# Designing a minibinder against a ZPR1-type zinc finger protein

The target is a zinc finger ZPR1-type domain-containing protein from Sulfolobales.

Target sequence: MGKLELIYEETLECPICHNKTLLVTDYIYDSGITGKLLLSSSSCSTCGYKVASESPVEVNEEKIIEIKVNNEDDLGTLVYRSGFAMIRIPELGLEDFPGGSSPGEITTIEGILERLIENLKDFGDVSKLEQAMRGDIKFTIIIEDPYGLSFAIKKNITQS

Starting binder: QVEEMSRDELIDELQRLFMEIRRAIREAKREGEDSPFSKSEIAKLERMSVLIFFLLIELLEQQ

The two are predicted to dock like this:
Amino acid sequence: MGKLELIYEETLECPICHNKTLLVTDYIYDSGITGKLLLSSSSCSTCGYKVASESPVEVNEEKIIEIKVNNEDDLGTLVYRSGFAMIRIPELGLEDFPGGSSPGEITTIEGILERLIENLKDFGDVSKLEQAMRGDIKFTIIIEDPYGLSFAIKKNITQS
Amino acid sequence: QVEEMSRDELIDELQRLFMEIRRAIREAKREGEDSPFSKSEIAKLERMSVLIFFLLIELLEQQ
Repeated sequence: MGKLELIYEETLECPICHNKTLLVTDYIYDSGITGKLLLSSSSCSTCGYKVASESPVEVNEEKIIEIKVNNEDDLGTLVYRSGFAMIRIPELGLEDFPGGSSPGEITTIEGILERLIENLKDFGDVSKLEQAMRGDIKFTIIIEDPYGLSFAIKKNITQS
Repeated sequence: QVEEMSRDELIDELQRLFMEIRRAIREAKREGEDSPFSKSEIAKLERMSVLIFFLLIELLEQQ
């Protein structure tokens, strides 16, 4: 269903360190559900400069993804969050707006919680986030994407 | 006994590896110049994490 196709790759001069070690790669990702994305990554192997961006090849209608996290296995849900999407966790009173901390990200729900803890630990009590990381609190991740680019993929859980 | 990794076990191991790589990248960026990883190593880790992420998506969608 989902296909990732490399469509461009070139090594260029890094704008930071000026070595010709900036690897630029462009991919088309077709999820089969949300349309096609152009994913572009630039990464310098010398100095570590990195830029990642995504552009819709198609713009979809607004999409709201609701992921209920009831157990520890749900923390492993794979998430692509576009740079336009807002994340909310209503049980924790948290909102993570697009732009500021990340232009977009590949991650899991556990990774989202870890990033939020890292960003908030110096400004207040993160104990509820830490409880969520341990599976002690049931909560909901809501991803609101005005262009329908974000997605989440949960492992199938076999009933036995 | 000869052991073969099942598809579910492979997915679990790739998810663990993906998360370990993402954590390492995040910690390295937070630590800046104090990081034990060079900028070159961070760039390789970023590429590996992207490839693993999309491989995981492919494997999960075949279920």

All structures and outcomes described here are a structural model's predictions, unverified by experiment.

## The binder's first helix and its surroundings

What does Arg26→Gln/Glu46→Met do to the starting binder? It ranks far worse. Arg26 forms a salt bridge with target Glu114, which neutral glutamine cannot do, while Glu46, on the second helix, has no steady contact. The variant has no reliable pose, and either mutation could be responsible.

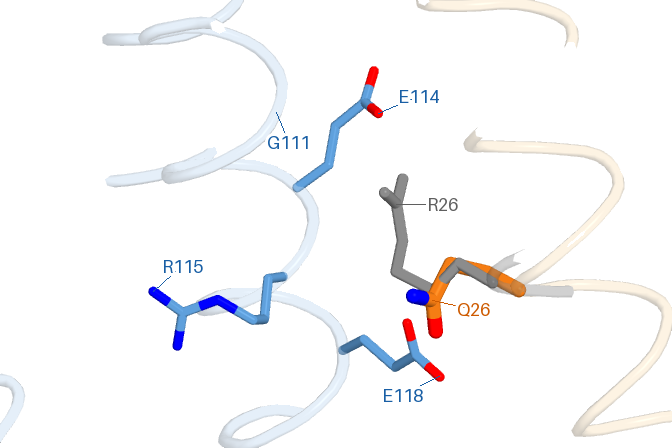
Arg26→Gln overlaid on the earlier pose near Glu114 and Glu118, with the old side chain gray, the new one orange and target residues blue. Throughout, dashed lines are the polar contacts of just the one model drawn; some don't hold up in repeat predictions, and the text doesn't count them.

How does Phe18→Thr/Lys39→Tyr fare? The modelled interaction gets much weaker. Phe18 rests on target Ile106, Thr107 and Thr108, whereas Lys39 makes no lasting contact. Threonine probably covers too little of that patch, though the variant's pose is uncertain.

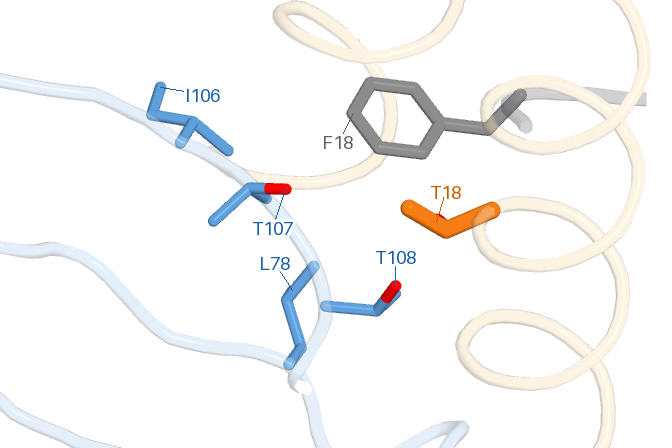
Phe18→Thr beside target Ile106, Thr107 and Thr108.

And Phe18→Val/Glu46→Asp? This too ranks far worse, with no dependable pose. Valine is hydrophobic but much smaller than the ring it replaces, and aspartate shortens a side chain with no regular target partner.

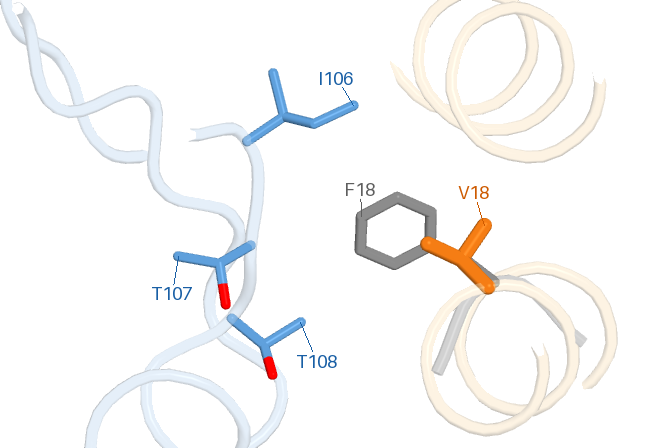
Phe18→Val overlaid on the earlier pose near target Ile106, Thr107 and Thr108.

What about Phe18→Thr/Ser40→His? Again the ranking falls sharply. Ser40 has no steady contact, and the variant cannot be placed with confidence. Loss of Phe18 is the common thread in these trials, suggesting its bulk matters, although it is never mutated alone.

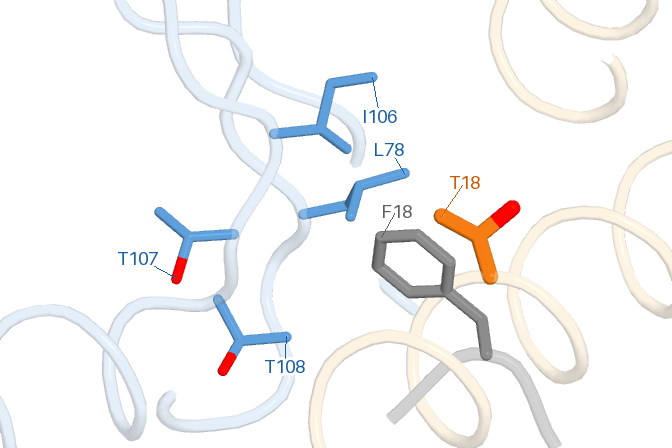
Phe18→Thr near target Leu78, Ile106 and Thr108.

What follows from Arg22→Asp/Arg23→Ile? The modelled interaction weakens. Arg22 only grazes target Ile106, but Arg23 forms salt bridges with Glu110 and Glu114. Trading positive charges for a negative one plausibly suits this acidic helix poorly. No clear pose emerges, and the starting binder remains the working design.

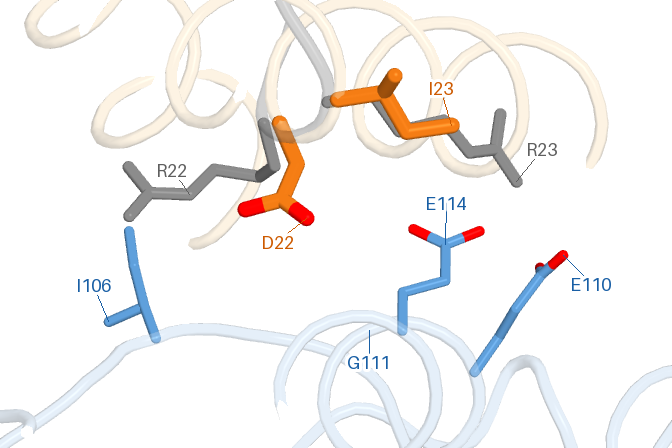
Arg22→Asp/Arg23→Ile overlaid on the earlier pose near target Ile106, Glu110 and Glu114.

## The target's strands and neighbouring loops

What happens with Val50→Ile? The modelled interaction gets stronger, and this becomes the working design. Valine, on the binder's second helix, lies against target Ile106. Isoleucine reaches Ala52 and Ser53, suggesting that its extra carbon fills spare room. On the first helix, Gln15 gains contact with target Gly76, and Met19 shifts from Glu110 to Gly111.

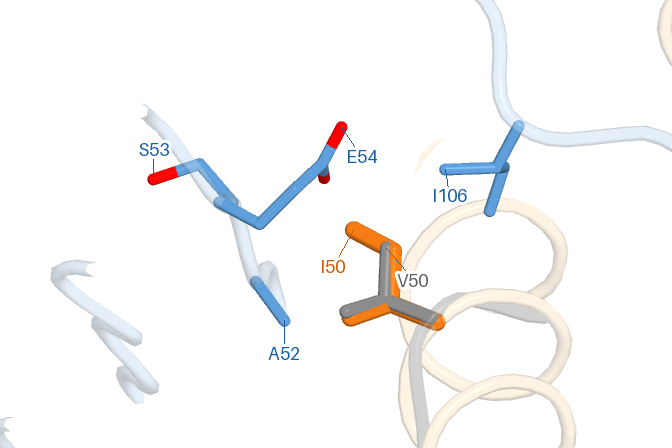
Val50→Ile near target Ala52, Ser53 and Ile106, with the old binder overlaid on the new pose.

How does Phe53→Tyr compare? It ranks far worse. Phenylalanine nestles among target Leu78, Val79, Tyr80, Ile106 and Phe151. Tyrosine hydrogen-bonds to the backbone of Val79 and Tyr80 but keeps only the packing with Leu78 and Ile106. The new bonds apparently cannot repay the lost hydrophobic fit.

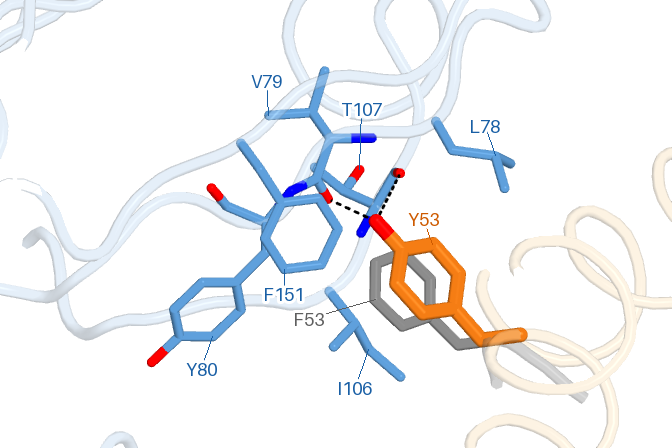
Phe53→Tyr among target Leu78, Val79, Tyr80, Ile106 and Phe151.

What comes of Gln15→Ile/Ile57→Val? The pair ranks better and joins the working design. Ile15 only brushes target Gly76, Thr108 and Lys155, where glutamine packed on Gly76. Val57 keeps Phe151 but gives up Thr34 and Ile153, while binder Ile11 gains Lys155. These contacts do not readily explain the gain, and neither mutation can be credited alone.

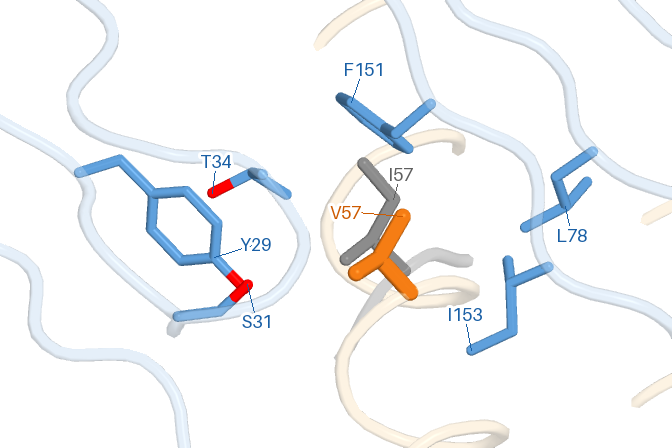
Ile57→Val near target Thr34, Phe151 and Ile153.

Does Lys44→Tyr make a difference? The ranking holds about level, so Lys44 stays. Both side chains lie against target Lys50, suggesting that this second-helix position accepts either a long chain or a ring.

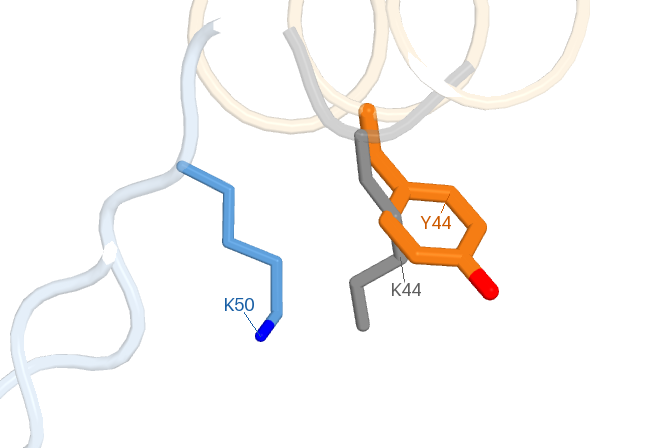
Lys44→Tyr beside target Lys50.

What is the effect of Phe54→Ile? The modelled interaction is essentially unchanged, and Phe54 stays. Isoleucine retains target Tyr29 and Leu39 but loses Leu37, while neighbouring binder residues both gain and lose contacts. Hydrophobic character may matter more here than a ring.

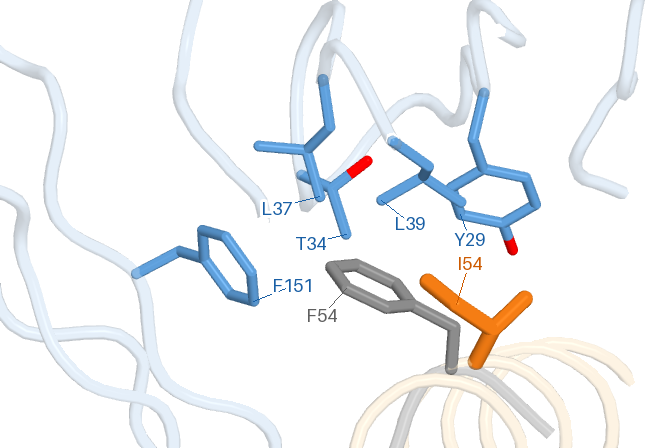
Phe54→Ile near target Tyr29, Leu37 and Leu39.

## The target's acidic helix

What does Arg23→Gln do? It weakens the modelled interaction. The salt bridges to target Glu110 and Glu114 vanish, glutamine finds no steady partner, and binder Arg26 loses its bridge to Glu118. This single mutation supports a role for positive charge at position 23.

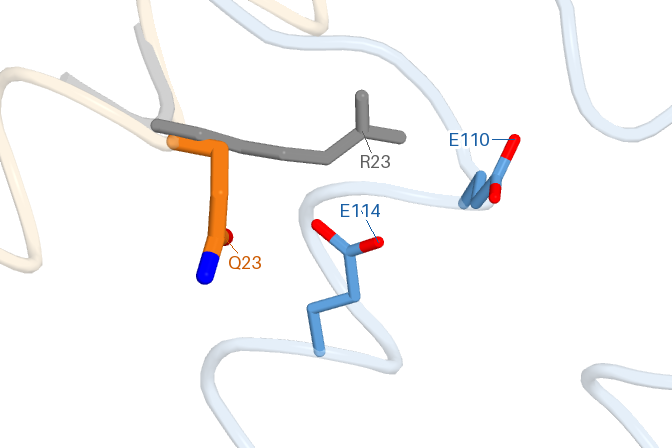
Arg23→Gln opposite target Glu110 and Glu114.

And Arg26→Tyr? It ranks about the same and is not kept. Salt bridges to target Glu114 and Glu118 give way to packing against Glu118. Charge therefore seems optional here, so its loss alone may not explain the earlier Arg26→Gln/Glu46→Met result.

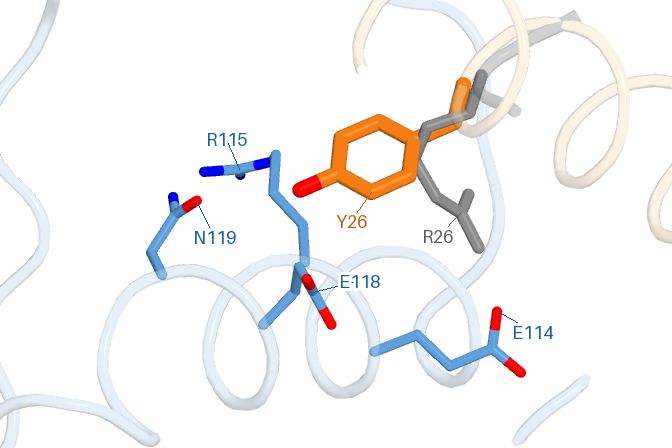
Arg26→Tyr near target Glu114 and Glu118.

## The margins of the interface

How does Glu58→Leu/Glu61→Asp turn out? The ranking scarcely moves, and the pair is set aside. Leu58 still packs on target Tyr29 but loses glutamate's hydrogen bonds to Tyr29 and the Gly2 backbone. Asp61 keeps the bond to Ser31, leaves Ile33 and adds a bond to Tyr29, perhaps offsetting the losses.

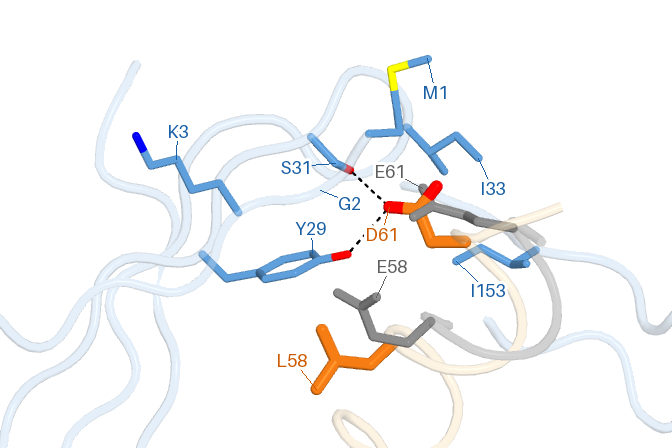
Glu58→Leu/Glu61→Asp near target Gly2, Tyr29, Ser31 and Ile33.

What about Arg22→Tyr? The modelled interaction becomes much weaker. Arginine makes only glancing contact with target Ile106, yet the variant has no trustworthy pose. The contacts leave this unexplained, though the earlier variant lacking Arg22 also lost its pose.

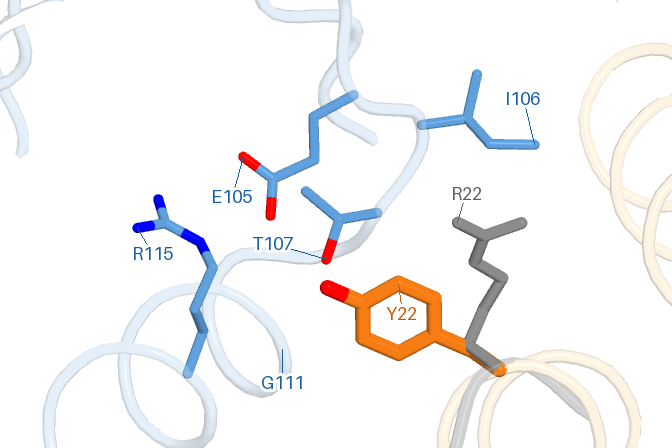
Arg22→Tyr overlaid on the earlier pose near target Glu105, Ile106 and Arg115.

What results from Glu61→Leu? It ranks better and enters the working design. Glutamate hydrogen-bonds to target Ser31 and touches Ile33. Leucine gives up the bond and packs against both Ile33 and Ile153, probably extending the second helix's hydrophobic face. Binder Arg47 also picks up target Val51.

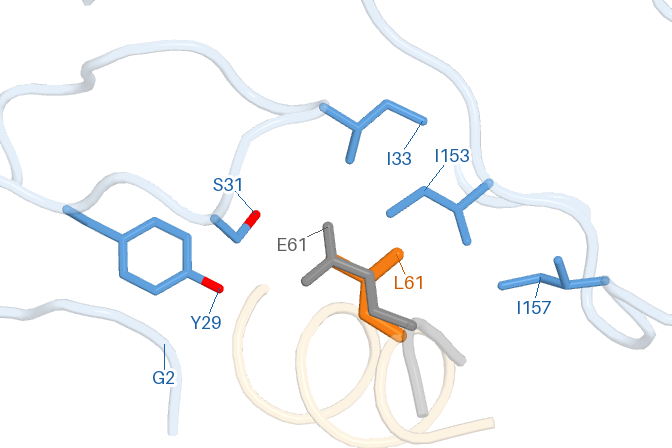
Glu61→Leu near target Ser31, Ile33 and Ile153.

Does Arg47→Glu change things? Predicted strength stays about the same, so Arg47 remains. Arginine sits near the like charge of target Lys50. Glutamate forms a salt bridge there and keeps the hydrogen bond to Ser41, but loses Val51. The gain and loss may cancel.

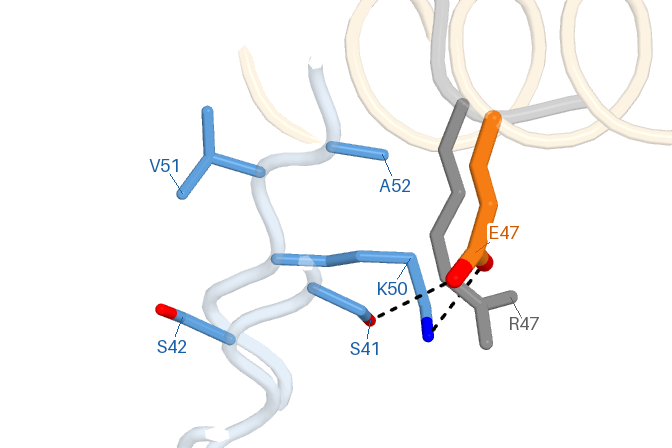
Arg47→Glu near target Ser41, Lys50 and Val51.

How does Phe37→Leu rank? It comes out roughly even and is not adopted. Neither side chain in this binder loop steadily touches the target, which fits the lack of effect.

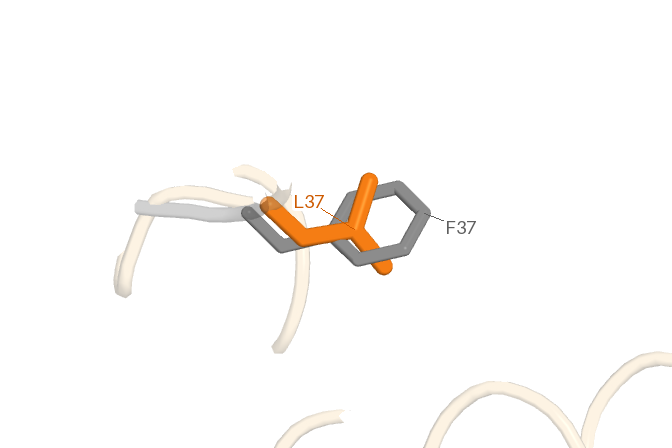
Phe37→Leu, with no target residue close enough to draw.

What happens with Ala43→Val? It ranks worse, so Ala43 stays. Both side chains pack on target Val51, but binder Arg47 loses its hydrogen bond to Ser41. Valine's branching may crowd the site or suit the second helix less well.

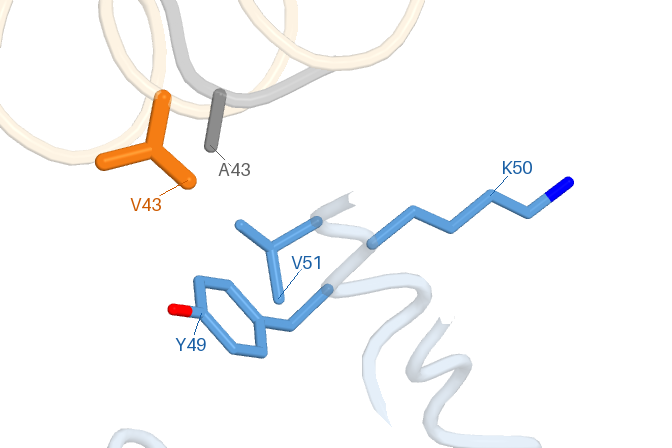
Ala43→Val near target Tyr49, Lys50 and Val51.

## The whole interface

The best design carries Gln15→Ile/Val50→Ile/Ile57→Val/Glu61→Leu. It ranks far better than the starting binder, with a confidently predicted interface.

Final binder: QVEEMSRDELIDELIRLFMEIRRAIREAKREGEDSPFSKSEIAKLERMSILIFFLLVELLLQQ

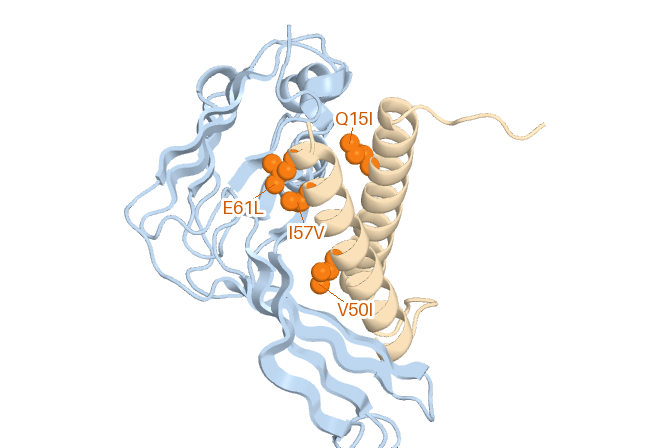
The final complex, with the target pale blue, the binder pale orange and side chains that differ from the start as orange spheres.

The predictions favor a hydrophobic second helix along the target's strands. Binder Phe53 fills the site around target Leu78, Tyr80 and Phe151, Ile50 reaches Ala52 and Ser53, and Leu61 covers Ile33 and Ile153. Position 54 accepts phenylalanine or isoleucine, while Val57 and the first helix's Ile15 are supported only as a pair.

On the first helix, they favor a large ring at position 18 against target Ile106 to Thr108, arginine at 23 facing Glu110 and Glu114, and keeping Arg22. Binder positions 26, 37, 44 and 47 tolerate at least some change.

The predictions argue against adding a hydroxyl to binder Phe53, shrinking Phe18, neutralizing Arg23, or placing tyrosine at 22 or valine at 43. On this target, a new hydrogen bond or salt bridge need not improve the ranking when packing is lost in exchange.